# A nanobody against a HotDog ACOT-type domain

A proline in a loop near the end of the target chain was the most distinctive feature of this site, with four side chains of the starting nanobody gathered around it. The target was a HotDog ACOT-type domain-containing protein from a Gammaproteobacteria bacterium.

Target sequence: MNTPTSLPKDRQPTIRVLPMPADTNAAGDVFGGWLMSQVDIAGSIEAHRYTNTRVVTIAVQEFLFLNPVFIGDLVSLYTEIVHVGNTSIRIKIEGYAQRQRGSEETHKVTEAQITYVAIDEERRPCSIKPTINKT

Starting nanobody: EVQLVESGGGLVQAGESLRLSCAASGSISNIYLMGWYRQPPGKQREGVAAILVNGNINYAESVKGRFAISKANAKNTVYLQMNSLRPEDTAVYYCKVYARSRWYWGQGTQVTVSS

In silico complex, binder last:
């Protein structure tokens, strides 16, 4: 789990972000809750991109904290659709931290799968429709 | 690597029909979305129709009721049936798929509708 790696090749991250000092304890360790929130945001972006519909998080599967995140890390989150149901979509999120804002080694910090449900204006589950508006 | 090959384009008269095909080949697993885009002469590319792996479909308003998208899962092929064609449907039509965490585009097929 603590083995250095590289960013996924041939893919663009859904989110690239720096943790803020307020997101850390006194030793500079980034709170797990911050990482969880970034993972959920990334997953919801991917889900909305393909459904063009409001989505809500209904389940978090296999959320792994693989390596710590520290102040000074550049965090990149990559997303991939892994299942599409009638009203639900499951997204795999992989997170990487590049130490010293990318000047040092890279570690995989998280892997998760999150299920989102498309909802209508009355917050009821609705059928997912594909987007056609953009690339 | 995924390769997309469009076919079925051509020159037709207004009111006639064409059927476009897009066959996906290569390292293809779990194609989640397939769709058709078009680029009219001198204009930007615009979406036409898309189908999700679950069968749900969306159409551009300008083609609803005239065009029908479908797929043959066993052949990794998506089709666009274009009925009641109009001169404004003249464009290069592109297949687009989402697979392996990426979007892939075909090379395009020309559709020309004369009055």
């Amino acid at each position: 789990m603590n083995t250095p790696t590289s960013l996924p090749k041939d893919r663009q991250p859904t989110i690239r972000v720096l943790p803020m000092p307020a997101d850390t304890n006194a030793a500079g360790d980034v709170f797990g809750g911050w990482l969880m929130s970034q993972v959920d945001i990334a997953g919801s972006i991917e889900a909305h991109r393909y459904t063009n519909t409001r989505v809500v998080t209904i389940a978090v599967q296999e959320f792994l904290f693989l390596n710590p995140v520290f102040i000074g890390d550049l965090v990149s989150l990559y997303t991939e659709i892994v299942h599409v149901g009638n009203t639900s979509i499951r997204i795999k999120i992989e997170g990487y931290a590049q130490r010293q804002r990318g000047s040092e080694e890279t570690h995989k910090v998280t892997e998760a799968q999150i299920t989102y449900v498309a909802i209508d204006e009355e917050r009821r589950p609705c059928s997912i429709k594909p987007t056609i508006n953009k690339t | 690597e995924v390769q997309l090959v469009e076919s079925g384009g051509g020159l037709v008269q207004a009111g006639e029909s064409l059927r476009l095909s897009c066959a996906a080949s290569g390292s293809i697993s779990n194609i989640y979305l397939m769709g058709w885009y078009r680029q009219p002469p001198g204009k930007q590319r615009e979406g036409v129709a898309a189908i999700l792996v679950n069968g749900n479909i969306n159409y551009a308003e300008s083609v609803k009721g005239r065009f029908a998208i479908s797929k043959a899962n066993a052949k990794n092929t998506v089709y666009l049936q274009m009925n009641s064609l109009r001169p404004e449907d003249t464009a290069v039509y592109y297949c687009k798929v989402y697979a392996r965490s990426r979007w892939y585009w075909g090379q395009g097929t020309q559709v020309t509708v004369s009055s």

Every structure here, and every verdict on whether binding rose, fell or held, was computed rather than measured. Residues are numbered sequentially along each chain, not by an antibody scheme. Each candidate was made from the current lead, the best design up to that point, and compared with it.

## CDR3 and CDR1 at the helix and strand

Tyr98→Val, in the binder's CDR3, was disfavored by the calculation. The tyrosine had hydrogen-bonded to the target's Glu46 while resting against Tyr50 in a helix and Ile81 in a strand. Valine is shorter and has no hydroxyl, so it probably could not span those partners, although the model gave no reliable placement to confirm this.

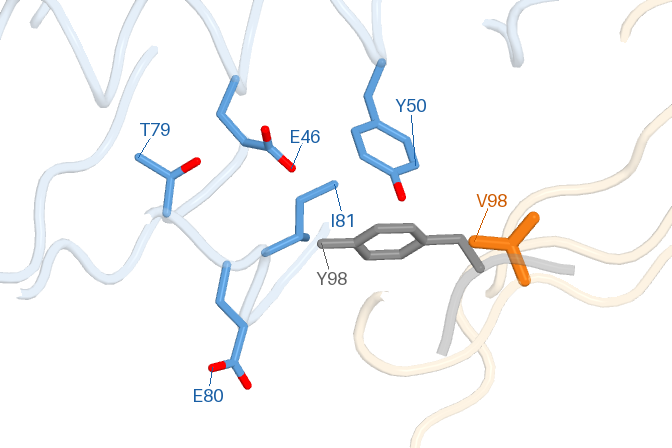
Tyr98→Val, with the old side chain in gray, the new one in orange, and target residues including Glu46, Tyr50 and Ile81 in blue. These views use one predicted model apiece and draw its polar contacts as dashes; the text follows the consensus of the predictions, so the two can differ.

In CDR1, Tyr32→Asp was predicted to diminish binding. The ring had lain against the target's Ile81 and Val82, and the residue had hydrogen-bonded to the Val82 backbone. The aspartate variant could not be positioned with confidence, but a carboxylate plausibly pays a price for shedding water beside such nonpolar neighbors.

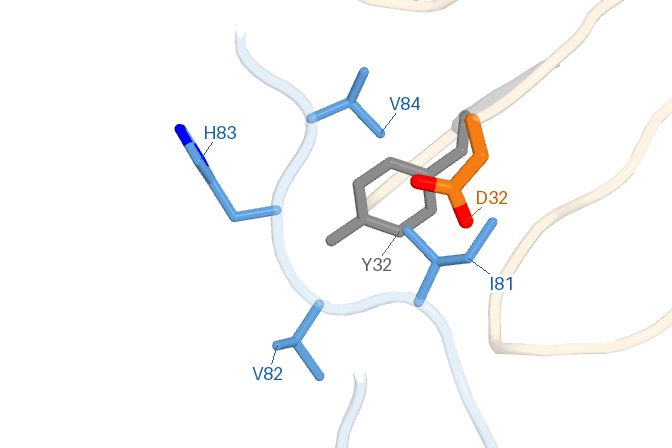
Tyr32→Asp, laid onto the earlier design's pose, beside target Ile81, Val82, His83 and Val84.

Tyr32→Gly left predicted binding about the same, so the starting design remained the current lead. The contacts with the strand gave way to a hydrogen bond from the glycine backbone to target Tyr50. Binder Trp103 lost its hold on Tyr50, while Val53, Tyr98 and Arg100 gained contacts with the target's Tyr50, Arg49 and Asp10, respectively. Those gains may have offset the missing ring.

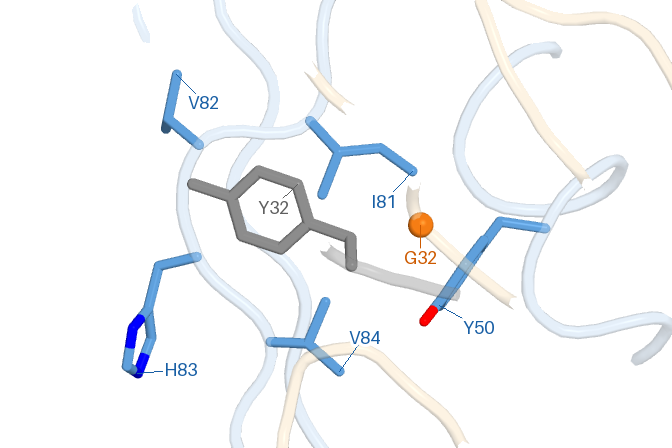
Tyr32→Gly with target Tyr50 and the stretch from Ile81 to Val84.

## Around the target's Pro130

Leu52→Ile, in CDR2, made no appreciable difference to the calculation and was not kept. Like leucine, isoleucine sat against the target's Ile128, Lys129 and Pro130, and it also reached Tyr50. Binder Tyr32 gained contacts with Tyr50 as Trp103 lost them, and binder Asn56 met Lys129. A nonpolar side chain of the same size apparently served equally well.

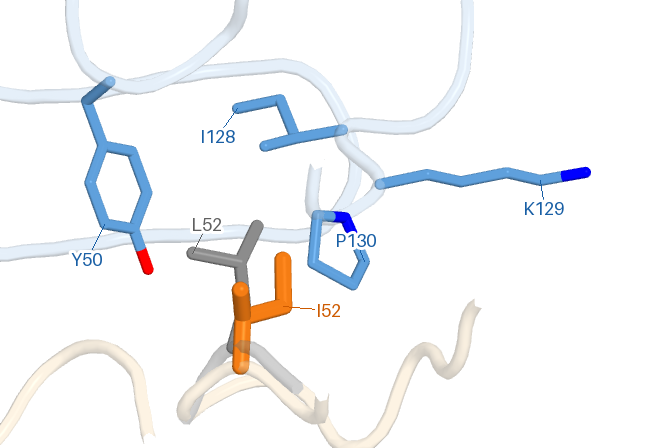
Leu52→Ile among target Tyr50, Ile128, Lys129 and Pro130.

Leu33→Met, in CDR1, was predicted to boost binding, and this candidate became the current lead. Both side chains leaned on target Pro130, so the visible differences lay elsewhere. Binder Tyr32 left Val82 and settled against the target's Tyr50, hydrogen-bonding to it through its own backbone, while Trp103 let go of that residue. Framework Gly47 also formed a backbone-to-backbone hydrogen bond with target Ile132. Flexible, unbranched methionine may have let the surfaces fit together more comfortably.

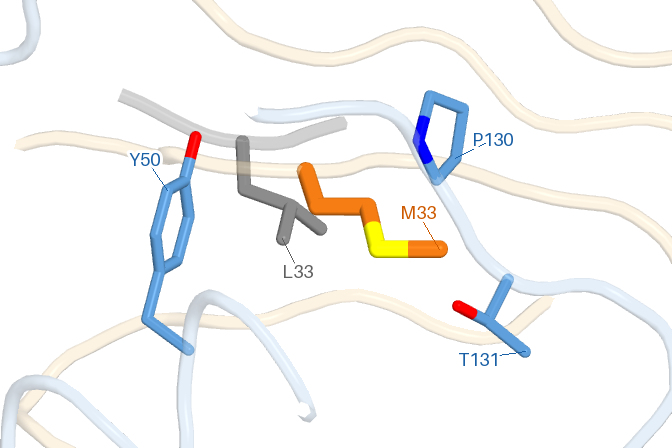
Leu33→Met next to target Tyr50, Pro130 and Thr131.

## The helix face and the edge of CDR2

For Tyr98→Lys, the predicted effect was negative. In the current lead, the binder's tyrosine hydrogen-bonded to target Glu46 and touched Arg49, Tyr50 and Ile81. Lysine replaced that broad ring with a flexible, charged chain. No dependable pose emerged, so the cause of the decline in this background remained uncertain.

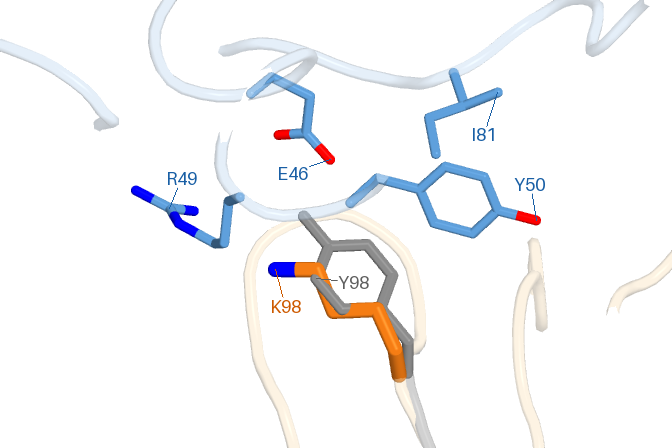
Tyr98→Lys, superimposed on the earlier design's pose, with target Glu46, Arg49, Tyr50 and Ile81.

The CDR2 substitution Ile57→Arg was neutral by the model and was left behind. Old and new residues alike only grazed target Pro130. A position so peripheral probably had room for either a nonpolar side chain or a long, charged one.

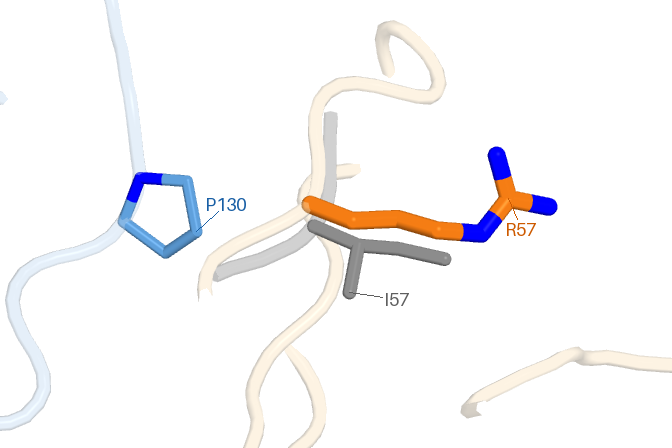
Ile57→Arg near target Pro130.

## CDR1 between helix and strand

Tyr32→Leu was favored by the calculation, making Leu33→Met/Tyr32→Leu the current lead. Leucine preserved the packing against the target's Tyr50 and Ile81, along with the backbone hydrogen bond to Tyr50. It could not replace the tyrosine's hydrogen bond to the Ile81 backbone, but binder Asn30 took up that role, while Tyr98 slipped away from Ile81. A smaller aliphatic group seems to have covered this nonpolar patch well, leaving the polar work to a neighbor.

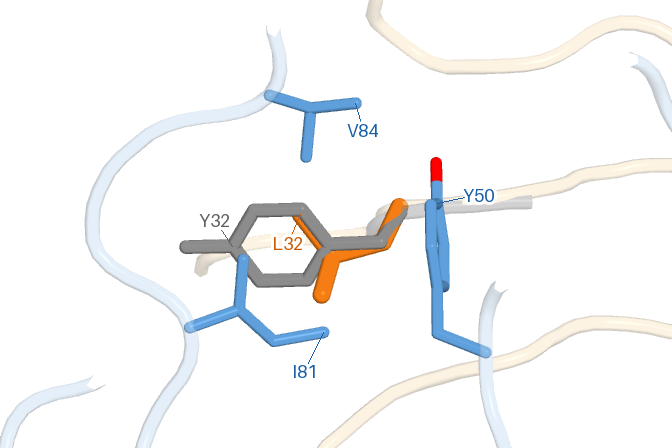
Tyr32→Leu with target Tyr50, Ile81 and Val84.

## CDR2 along the C-terminal loop

With Leu52→Pro, the nanobody was about as likely to bind as before, by the model, and the current lead stood. Leucine had contacted the target's Tyr50, Ile128, Lys129 and Pro130, whereas proline merely brushed Tyr50. The binder shifted, bringing its Tyr37 and Ala50 against target Thr131 and its Tyr98 back to Ile81. In exchange, its Asn30, Ala50 and Val53 lost their contacts with Ile81, Pro130 and Val84. The unchanged result probably reflected an alternative fit of similar quality.

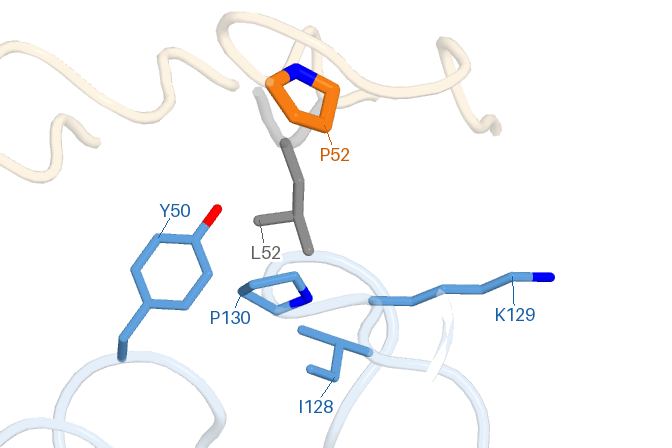
Leu52→Pro alongside target Tyr50, Ile128, Lys129 and Pro130.

Asn58→Leu was predicted to diminish binding sharply. The binder's asparagine had nestled against target Pro130 and Ile132 and hydrogen-bonded to the Pro130 backbone. Leucine is similar in size but its side chain cannot donate a hydrogen bond. That loss is the likeliest explanation, though the model found no convincing arrangement for this candidate.

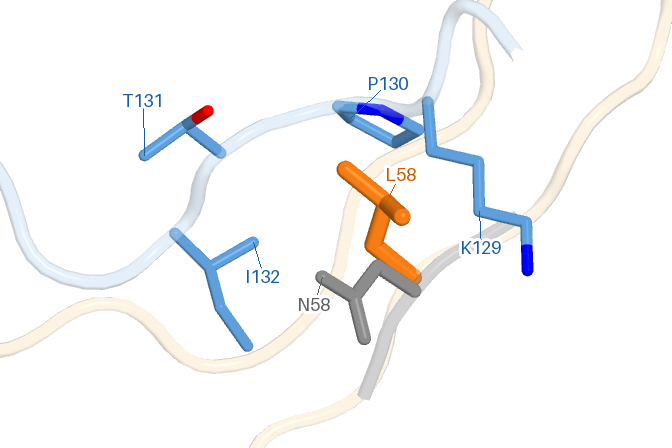
Asn58→Leu, placed on the earlier design's pose, beside target Lys129, Pro130, Thr131 and Ile132.

## Around the target's Tyr50

The predicted effect of Trp103→Tyr, in CDR3, was positive, and the substitution joined the current lead. By then the tryptophan made only glancing contact with target Arg49, and tyrosine made similarly faint contact with Arg49 and Tyr50. A smaller, more polar ring might suit the rim of the interface, but the contacts did not explain the gain.

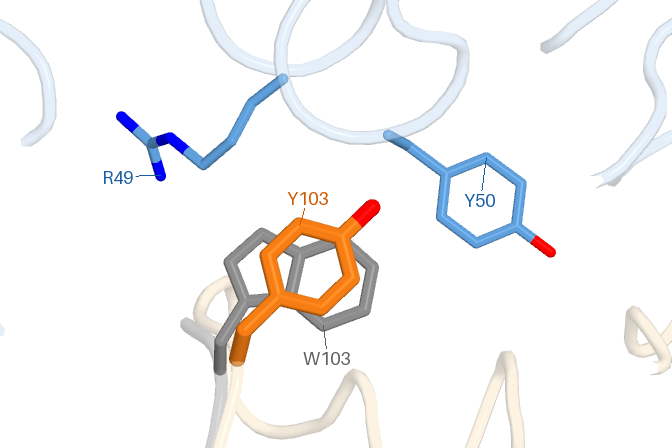
Trp103→Tyr near target Arg49 and Tyr50.

The calculation strongly disfavored Leu52→Trp. The binder's leucine had occupied the space between target Tyr50 and the loop from Ile128 to Pro130, and the tryptophan variant yielded no trustworthy pose. Since isoleucine and proline had both been tolerated here, the bulky indole was probably more than that space could hold.

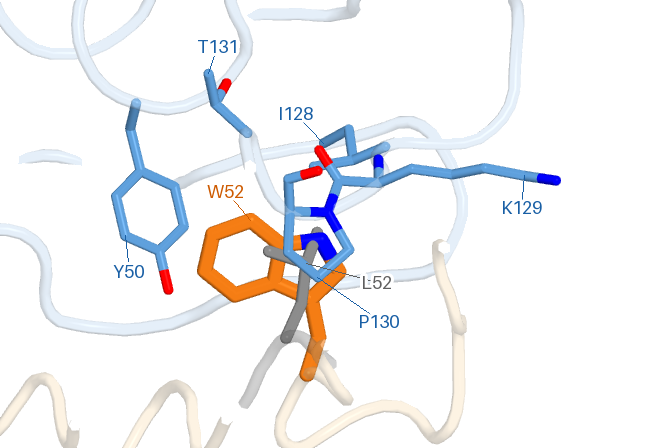
Leu52→Trp with target Tyr50 and the loop from Ile128 to Thr131.

Tyr98→Lys, now made in a binder carrying Leu32 and Tyr103, was predicted to boost binding and was carried forward. Lysine kept the contact with target Tyr50 but gave up the tyrosine's hydrogen bond to Glu46 and its packing with Arg49 and Ile81. The binder's Tyr37, Arg100 and Ser101 lost hydrogen bonds to Thr131, Asp10 and Glu46, and Arg100 came close to the target's Arg11, another positive charge. None of this accounted for an improvement. Because the same substitution had been disfavored earlier, its effect appeared to depend on Tyr32→Leu, Trp103→Tyr or both.

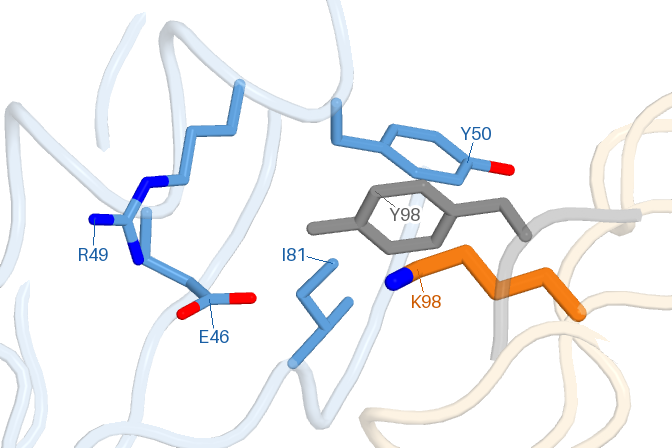
Tyr98→Lys facing target Glu46, Arg49, Tyr50 and Ile81.

## The strand at Ile81 and Val84

Val53→Phe, in CDR2, made the nanobody much less likely to bind, by the model. Valine had fitted against target Val84, while phenylalanine only skimmed His83 and Val84. The larger side chain thus made poorer contact, suggesting that the ring could not settle where the compact valine had.

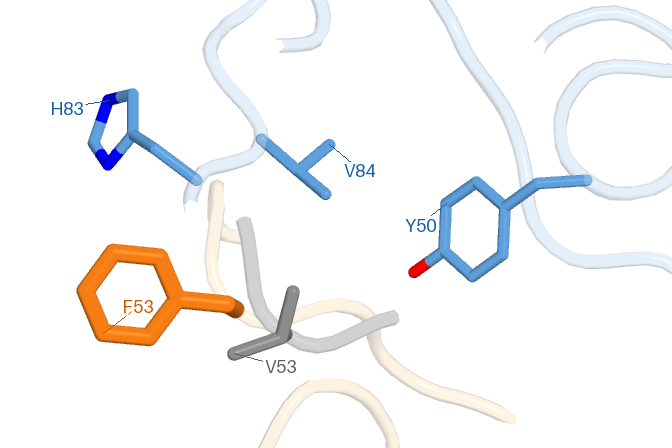
Val53→Phe with target Tyr50, His83 and Val84.

In CDR1, Leu32→Ile had a strongly negative predicted effect. Isoleucine retained both the backbone hydrogen bond to target Tyr50 and the packing with Tyr50 and Ile81. Farther off, binder Asn54 lost contact with Val84, Asn56 lost a hydrogen bond to target Asn86, and Arg100 moved away from Arg11. Branching next to the backbone may have nudged CDR2 out of position, although the contacts at residue 32 itself offered no explanation.

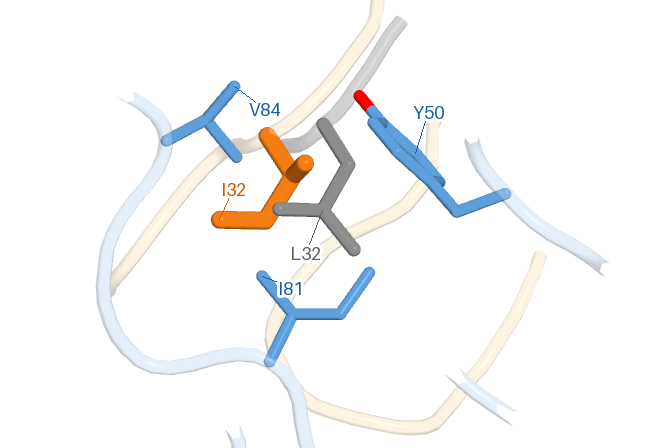
Leu32→Ile beside target Tyr50, Ile81 and Val84.

## The interface as a whole

The best design overall was Tyr32→Leu/Leu33→Met/Tyr98→Lys/Trp103→Tyr. It was strongly favored over the starting nanobody, and its interface was predicted with confidence.

Final sequence: EVQLVESGGGLVQAGESLRLSCAASGSISNILMMGWYRQPPGKQREGVAAILVNGNINYAESVKGRFAISKANAKNTVYLQMNSLRPEDTAVYYCKVKARSRYYWGQGTQVTVSS

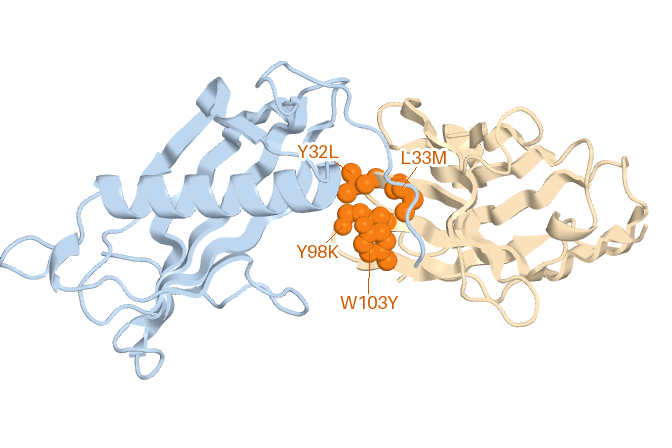
The whole final complex, with the target in pale blue, the binder in pale orange and the side chains that differ from the start as orange spheres.

The predictions favored a binder whose CDR2 followed the target's loops with small polar side chains. In the final model, binder Asn54, Asn56 and Asn58 between them hydrogen-bonded to the backbone of Gly85, Ile128 and Pro130. Only Asn58 was varied, and replacing its amide was costly. Compact nonpolar residues supplied the packing, with binder Ala50 and Leu52 at Pro130, Val53 at Val84, and Leu32 across Tyr50 and Ile81.

The calculations also preferred methionine at binder position 33 and tyrosine at 103, though neither was a main contact in the final model. Position 98 did best with a side chain long enough to reach target Tyr50, with lysine preferred to tyrosine only in the later background. The choices to avoid, by these predictions, were large aromatics at 52 and 53, aspartate or isoleucine at 32, leucine at 58 and, at least in the starting background, valine at 98.